The target is a PAS domain-containing protein from Ferrovibrio, possibly just one domain of it. Every structure and outcome below is computed; none has been measured in a laboratory.

Target sequence: MTFSPARHLVPLLRPPQANLDAAQAARHQAHYGLVRDFLDYYISIHPGDALPTRTVFDPTAIPRLLPNLVLAEVVHQPDIARPRFRIKVAGDEVVQAMRMPLNGRFLDEIANTNEPTARFPIETRHSVVENGCLIYRRGQPRMRFSLDYAEVEYVHCPLAEDGVTVDHIVSIIYYKALETVTG

Starting binder sequence: MSHFRTAEEMERYVREILRRLREAKEEDDDDDDDDDEIEEIVIRQLRTIIRFFLDEEEAKEVLKIIEEYLQ

Predicted structure:
């Protein structure tokens, strides 16, 4: 009776060092320079004992990465255990790949517009929030319109203004075009 | 740490970048298309930066400065 669960008593959040270790491992795996450059920056702003804050994340330090950058807000709803993700900003390369406007829209609204495999991006973001740890992937695109691309490489990284509760996810997404001999 | 805390600070930054772009286009240089490509890249960067730092209503006001420049 004295052990009622309180919100602030989420029992075992993964230590932020696990996210820093994951970022360094992803940096080792990263193939494309744009993704490596993003991870170098993210590591450089990562405190050892806390997640990076959105306030510390400075897009003017990484201007060449901005076309492939996405910032999403983590939006909690009453009576729903899992949050929604609202795209605050998406770079032009990402908008081109999705072939629709993204700014200000929720991922679940985008996923419900004719995308056959759109649920995976949402589940990946849930994992980032729940574990406080980034997700890295390099592989084939999973969407049909991605037939224009040979490969995708991305990382979805947590940001937490209090150092522990993920409130934003900042991402870099690189789309490798299919090679052609001439334009 | 360098960041923009107000729409006013962002507005000054944006106006300065646009001023530099206009000066670069007015140089007696060759007339290749690279200057237009660079301008387009910088404009896209500015829009992303504005939206990153400011809320939607503040960003809308600062984005108007870019629209005026492009007219």
């Amino acid at each position: 009776m004295t052990f009622s669960p309180a919100r602030h008593l989420v029992p075992l959040l993964r230590p932020p060092q696990a996210n820093l270790d994951a970022a360094q491992a992803a940096r080792h795996q990263a193939h494309y320079g744009l993704v490596r450059d993003f991870l170098d920056y993210y590591i450089s702003i990562h405190p050892g004992d806390a997640l990076p804050t959105r306030t510390v994340f400075d897009p003017t330090a990484i201007p060449r990465l901005l076309p492939n950058l996405v910032l999403a807000e983590v939006v909690h709803q009453p009576d729903i255990a899992r949050p929604r993700f609202r795209i605050k900003v998406a770079g032009d390369e990402v908008v081109q790949a999705m072939r629709m406007p993204l700014n200000g829209r929720f991922l679940d609204e985008i996923a419900n517009t004719n995308e056959p495999t759109a649920r995976f991006p949402i589940e990946t973001r849930h994992s980032v929030v729940e574990n406080g740890c980034l997700i890295y992937r390099r592989g084939q695109p999973r969407m049909r319109f991605s037939l224009d691309y040979a490969e995708v490489e991305y990382v979805h990284c947590p940001l937490a203004e209090d150092g522990v509760t993920v409130d934003h996810i900042v991402s870099i997404i690189y789309y490798k075009a299919l090679e052609t001999v001439t334009g | 740490m360098s960041h923009f805390r107000t729409a006013e600070e962002m507005e000054r930054y944006v106006r300065e970048i646009l001023r530099r772009l206009r000066e670069a286009k007015e140089e007696d240089d060759d007339d290749d298309d690279d200057d237009d490509e660079i301008e387009e890249i910088v404009i896209r960067q500015l829009r992303t930066i504005i939206r990153f730092f400011l809320d939607e209503e503040e960003a809308k006001e600062v984005l108007k400065i870019i629209e005026e420049y492009l007219q």

Is F53H/E56L something I'd regret ordering, binding-wise, if the reference (the best design so far) is the starting binder?

Result: Not really; predicted binding is about unchanged. In the reference, binder Phe53, on helix 2, rests against target Pro59, and Glu56, on helix 3, forms a salt bridge with target Arg86. The mutant's modelled placement is too uncertain to show what His53 and Leu56 do instead, so the contacts don't explain the tie. The reference stays.

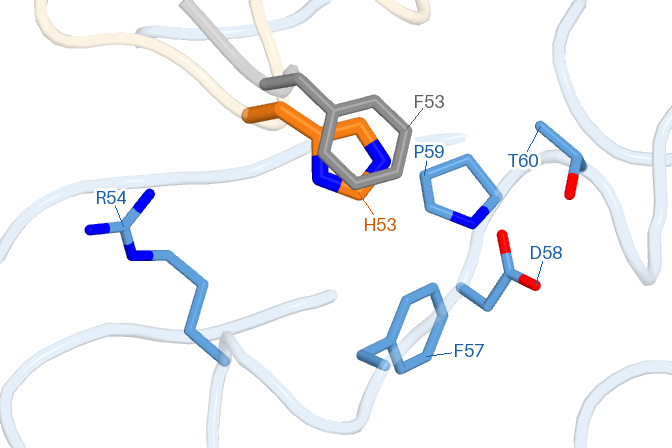
F53H, with the old side chain in gray, the new one in orange and target residues, including Pro59 and Thr60, in blue. Dashes in these pictures mark polar contacts in a single prediction; the discussion ignores those that don't recur across predictions.

For the T48E/L54M/E56M mutant, which way does binding to the target move?

Result: Downward, by prediction. Binder Thr48, on helix 2, sits against target Leu66 and Val89. Glutamate puts a charge beside those two nonpolar side chains, a likely handicap. Met56 also cannot form Glu56's salt bridge with Arg86, while Leu54, in a loop, had met Lys88 only through its backbone. The three replacements came together, so the blame can't be divided. The reference stays.

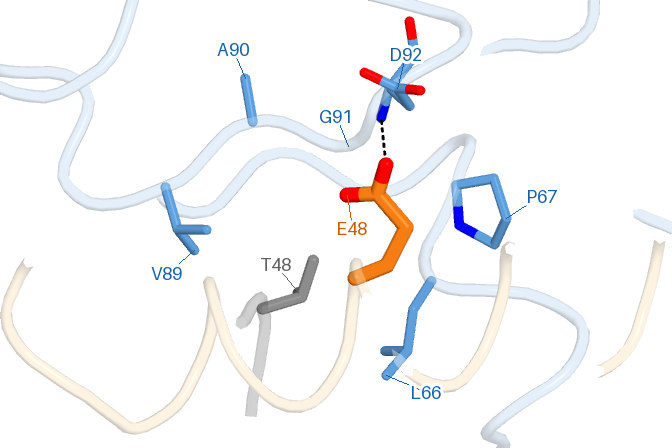
T48E, shown with target residues including Leu66 and Val89.

Does the R44Y/F52L/E56Q mutant retain less affinity for the target than the reference?

Result: Yes, it is predicted to retain less. Two salt bridges are at stake: binder Arg44 with target Asp92, and Glu56 with Arg86. Neither tyrosine nor glutamine carries the charge needed to keep them, which may contribute. Phe52, on helix 2, also gives up its aromatic ring, which touches target Phe57, Pro59, Leu71 and Val89. The new contacts can't be read reliably, and the reference stays.

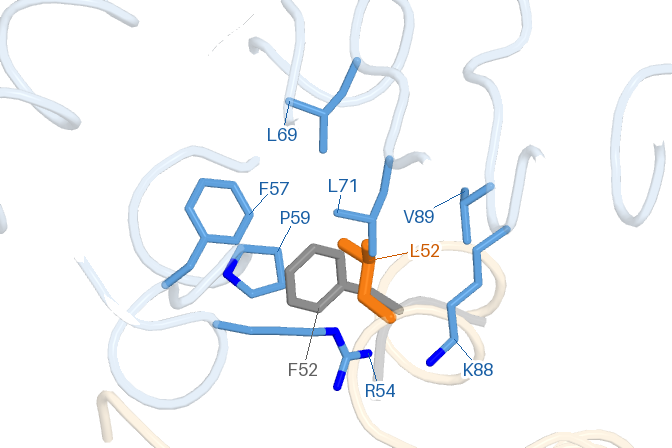
F52L, shown with target residues including Phe57, Pro59, Leu71 and Val89.

Real talk, is F4Y/I49L/F52D bad news for binding?

Result: Yes, predicted binding suffers. Phe52 lies among nonpolar target side chains, where a charged aspartate is probably a poor fit. Ile49, one of its helix 2 neighbours, touches target Thr60 and Leu66; leucine is similar in size but differently branched. Phe4, in a loop, only grazes Thr60. The replacements aren't separated here, and the reference stays.

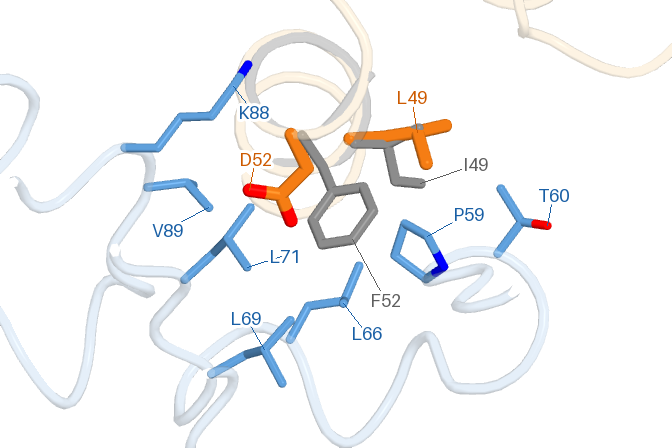
F52D and I49L, laid onto the earlier design's pose, with target residues including Pro59, Leu66, Leu71 and Val89.

My supervisor asked me to check this, so I would be grateful for your help: is the I41T/R44S/F52V version a better binder than the reference?

Result: No, they're predicted to be on par. Ser44 swaps Arg44's salt bridge with target Asp92 for a hydrogen bond. Val52 still touches Phe57, Pro59 and Leu71 but loses Val89. Position 41 has no steady target contact either way. Elsewhere, binder Tyr13 gains contact with Thr60, while Arg51's backbone loses its hydrogen bond to Lys88. Perhaps the nonpolar character kept at 52 limits the damage. The reference stays.

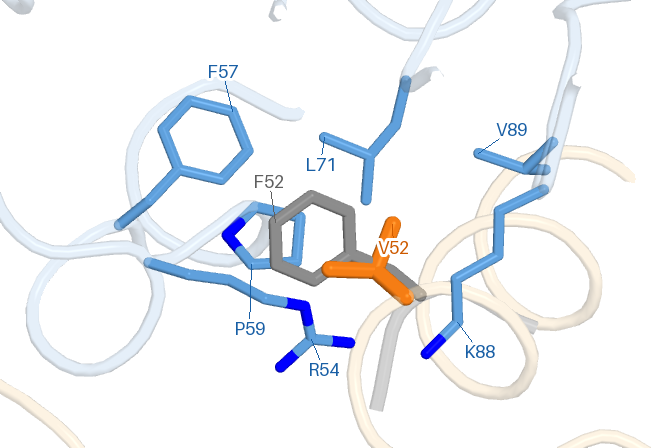
F52V, shown with target residues including Arg54, Phe57, Pro59 and Leu71.

Does S2I/R44L/T48A do anything to binding at all?

Result: Yes, it is predicted to weaken it. Leu44 has no charge with which to replace Arg44's salt bridge to target Asp92, a plausible part of the loss. Ala48 is smaller than the threonine that touched Leu66 and Val89. Ser2, in a loop, had only a glancing contact with Asp58. The modelled placement is uncertain, so these shares can't be settled. The reference stays.

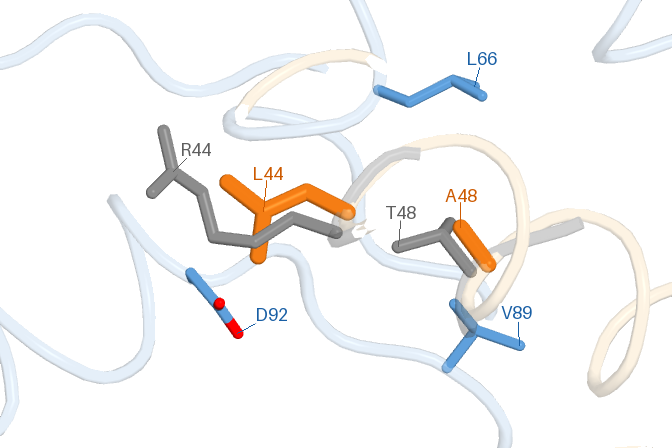
T48A and R44L, shown with target Leu66, Val89 and Asp92.

Is F4A/F52Y something I'd regret ordering, binding-wise?

Result: Not really; predicted binding is about unchanged. Tyr52 keeps an aromatic ring against target Phe57, Pro59 and Leu71. It loses Val89, but its side chain gains a hydrogen bond to the backbone of Phe57, and that exchange may roughly balance. At position 4, one slight touch, on Thr60, gives way to another, on Thr55. The reference stays.

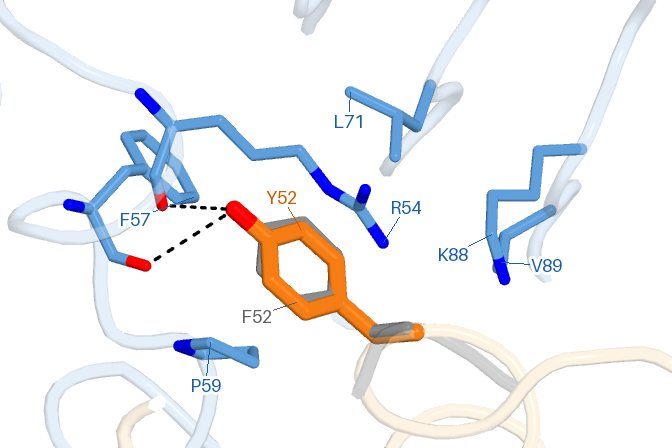
F52Y, shown with target residues including Phe57, Pro59, Leu71 and Val89.

For the S2Q/Q45Y/F52V mutant, indicate the direction of any change in binding.

Result: Downward, by prediction. Binder Gln45, on helix 2, hydrogen-bonds through its side chain to the backbone of target Pro63 and also touches Leu66. Tyrosine is much bulkier and may not fit the same space. F52V appeared earlier in a mutant that tied, so it need not be the cause, though its partners differ here. The reference stays.

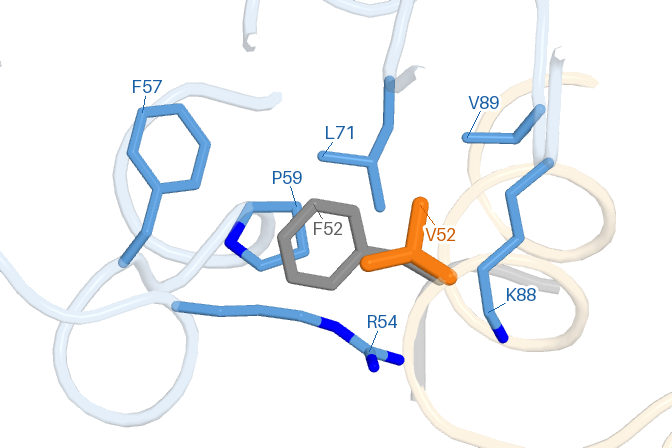
F52V, laid onto the earlier design's pose, with target residues including Phe57, Pro59, Leu71 and Val89.

Does the F53A/E56D mutant retain less affinity for the target than the reference?

Result: No, it is predicted to hold far more. Asp56 keeps the acidic charge and now pairs with both target Arg86 and Lys88, a likely advantage. Ala53 gives up the contact with Pro59 and merely grazes Arg54, while Tyr13 gains Thr60. The two replacements aren't tested apart. Both are carried forward, and this mutant becomes the reference.

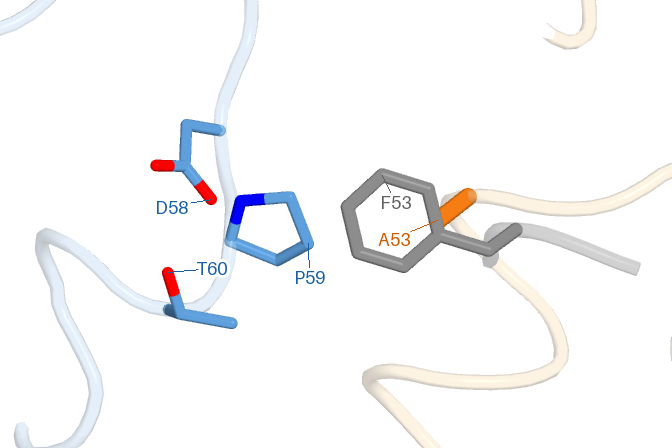
F53A, shown with target Asp58, Pro59 and Thr60.

Real talk, is S2V/Q45G/R51K bad news for binding?

Result: Yes, predicted binding suffers. Glycine has no side chain to replace Gln45's, so the hydrogen bond to the backbone of target Pro63 disappears and only a faint touch on Leu66 remains. That probably matters, though three replacements changed together. Lys51 keeps both of Arg51's contacts, a backbone hydrogen bond to Lys88 and a side-chain contact with Val89. Val2 only grazes Asp58. The reference stays.

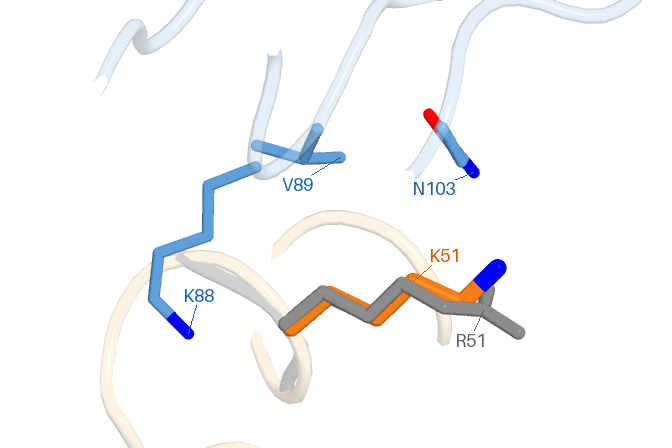
R51K, shown with target Lys88, Val89 and Asn103.

My supervisor wants this one checked too: is the I49L/D56Y version a better binder than the reference?

Result: No, it's predicted to be a far poorer one. Tyr56 lacks the negative charge that let Asp56 pair with target Arg86 and Lys88, which is a likely cost. Ile49 had touched Pro59, Thr60 and Leu66, and how well leucine replaces it can't be read from the uncertain model. The reference stays.

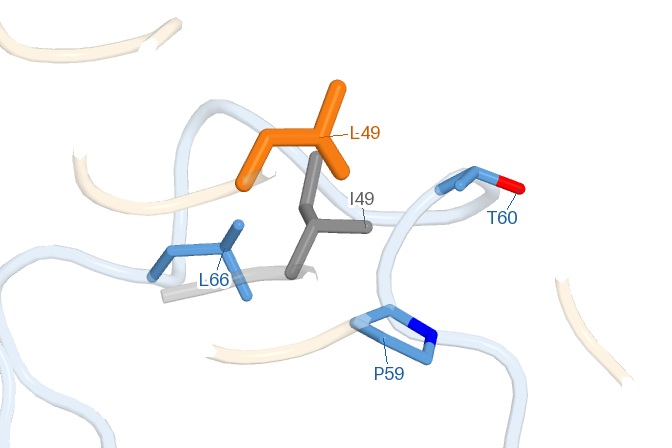
I49L, shown with target Pro59, Thr60 and Leu66.

Does T48V/A53L do anything to binding at all?

Result: Yes, it is predicted to strengthen it. Val48 keeps the contacts with target Leu66 and Val89, and Leu53 restores the contact with Pro59 that alanine lacked. Gln45 also gains Pro63. More nonpolar surface against nonpolar neighbours is a reasonable explanation, without saying which replacement matters more. Both are carried forward in the new reference.

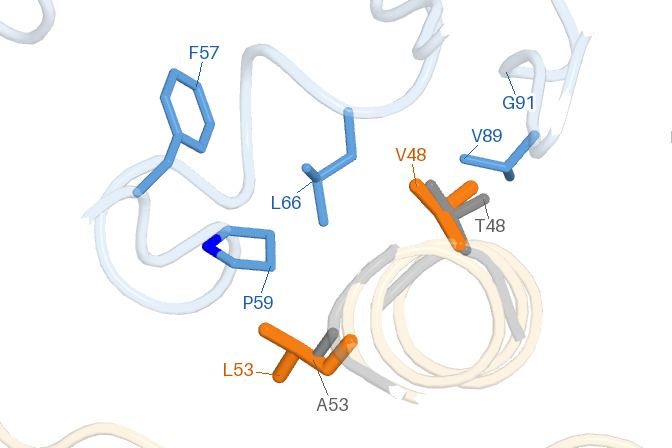
T48V and A53L, shown with target residues including Pro59, Leu66 and Val89.

Is S2G/F52E/L53F something I'd regret ordering, binding-wise?

Result: Probably; predicted binding gets far worse. Phe52 now touches target Phe57, Pro59, Leu69, Leu71 and Val89, and a charged glutamate is likely a poor match for that nonpolar group. Phe53 replaces the leucine resting on Pro59, and Gly2 replaces a serine that only grazed Asp58 and Thr60. Their separate effects are unknown. The reference stays.

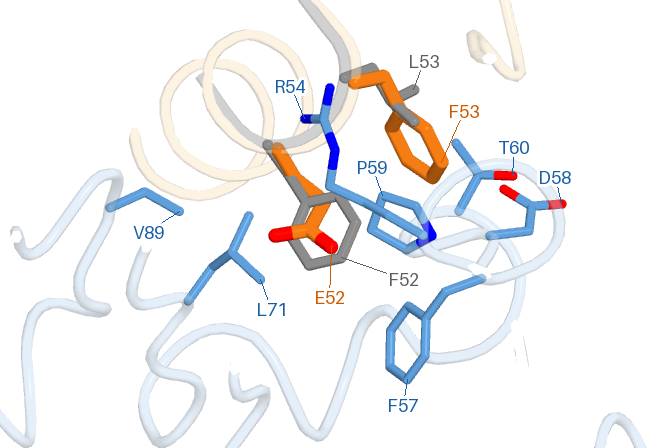
F52E and L53F, laid onto the earlier design's pose, with target residues including Phe57, Pro59, Leu71 and Val89.

For the F4L/R5Q/R51I mutant, which way does binding move?

Result: Upward, by prediction. Ile51 keeps the backbone hydrogen bond to target Lys88 and touches both Lys88 and Val89; a nonpolar side chain plausibly suits Val89 better than a charged one. Leu4 still only grazes Thr60, Gln5 has a weaker contact with Thr55 than Arg5 had, and Tyr13 loses Thr60. The gain belongs to the set, and all three replacements are carried forward in the new reference.

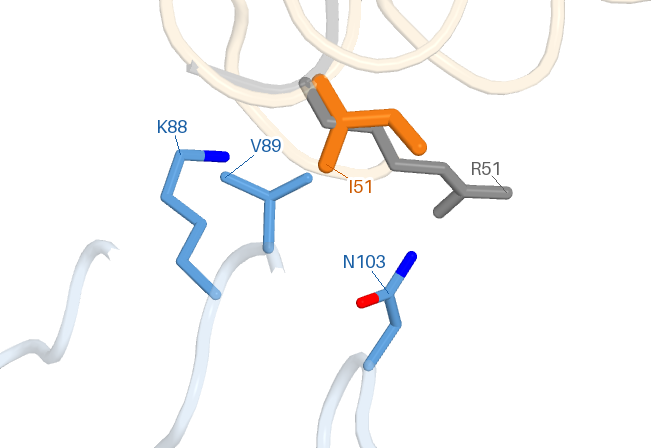
R51I, shown with target Lys88, Val89 and Asn103.

Does the Q45T/D55L mutant retain less affinity for the target than the reference?

Result: Yes, far less, by prediction. Thr45 loses the side-chain hydrogen bond to the backbone of target Pro63 and only skims Pro63 and Leu66, probably because it is shorter than glutamine. Asp55, in a loop, had a slight contact with Lys88, which Leu55 lacks. The two losses can't be weighed separately. The reference stays.

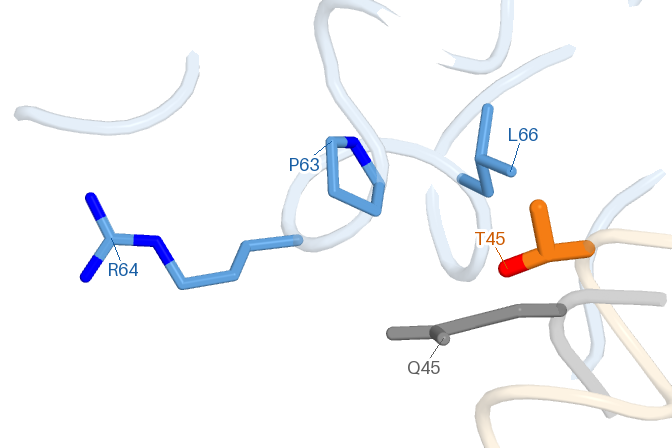
Q45T, shown with target Pro63, Arg64 and Leu66.

Real talk, is D28G/L53M bad news for binding?

Result: No, it's neutral news, with predicted binding about the same. Met53 still rests on target Pro59, as another nonpolar side chain might be expected to. Position 28, on helix 1, has no steady target contact before or after. Ser2 loses its contact with Asp58, without a visible penalty overall. The reference stays.

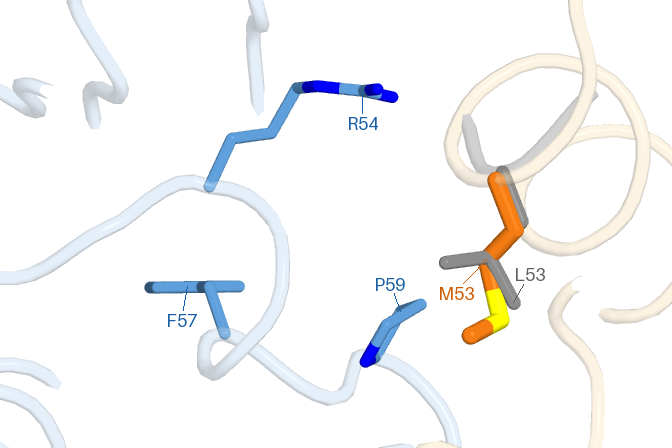
L53M, shown with target Arg54, Phe57 and Pro59.

One more for my supervisor: is the R12E/I17T version a better binder than the reference?

Result: No, they're predicted to be about on par. Both positions lie on helix 1 without steady target contact, before or after, which probably explains the small effect. Elsewhere, Tyr13 gains Thr60 and Ser2 loses Asp58. The reference stays.

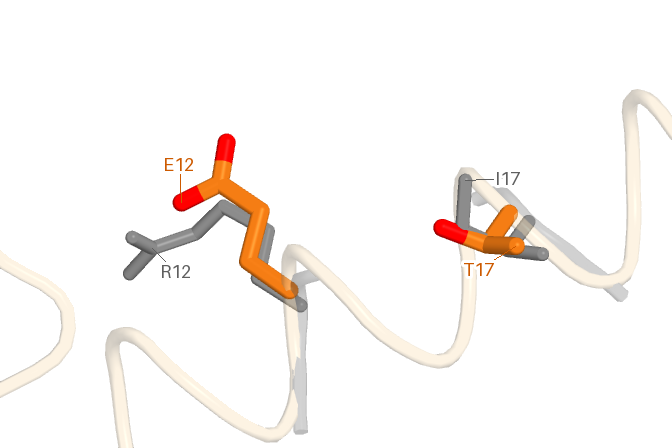
R12E and I17T, with no target residue close enough to be drawn.

The best design overall is therefore the F4L/R5Q/R51I mutant, which also carries T48V, F53L (reached through alanine) and E56D. It is predicted to bind far better than the starting binder.

Final binder sequence: MSHLQTAEEMERYVREILRRLREAKEEDDDDDDDDDEIEEIVIRQLRVIIIFLLDDEEAKEVLKIIEEYLQ

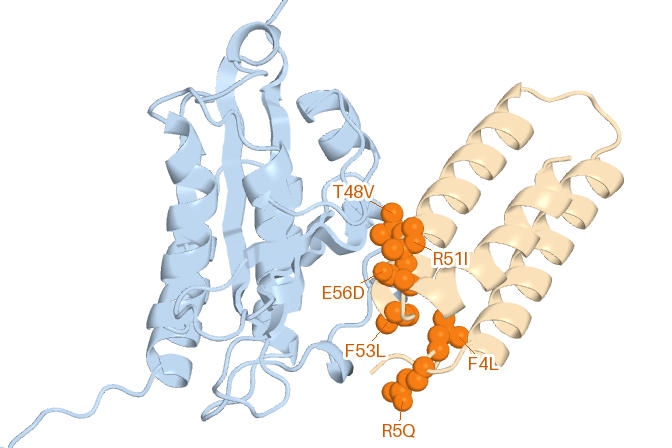
The whole final complex, with the target in pale blue, the binder in pale orange and the side chains that differ from the start as orange spheres.

What does this target seem to want? The predictions favor a largely nonpolar helix 2 face, framed by a few polar and charged contacts. At 52, keep phenylalanine against Phe57, Pro59, Leu71 and Val89. Tyrosine and valine each appear in a tie, though valine also appears in a loss; aspartate and glutamate appear only in losses. At 53, leucine or methionine suits Pro59, while alanine and histidine were also tolerated in some settings. Valine at 48 and isoleucine at 51 belong to improved sets, and isoleucine at 49 is worth keeping, since both mutants with leucine there did worse.

Keep glutamine at 45 for Pro63 and Leu66: tyrosine, glycine and threonine all appear in losing mutants. Arginine at 44 pairs with Asp92, though serine was tolerated once. At 56, aspartate reaches Arg86 and Lys88. Most mutants without an acid there did worse, but one with leucine tied, so the charge may not be indispensable. Avoid placing acids among the nonpolar contacts or trimming Gln45. Because the replacements were always made in groups, these are leanings, not proven rules for single positions.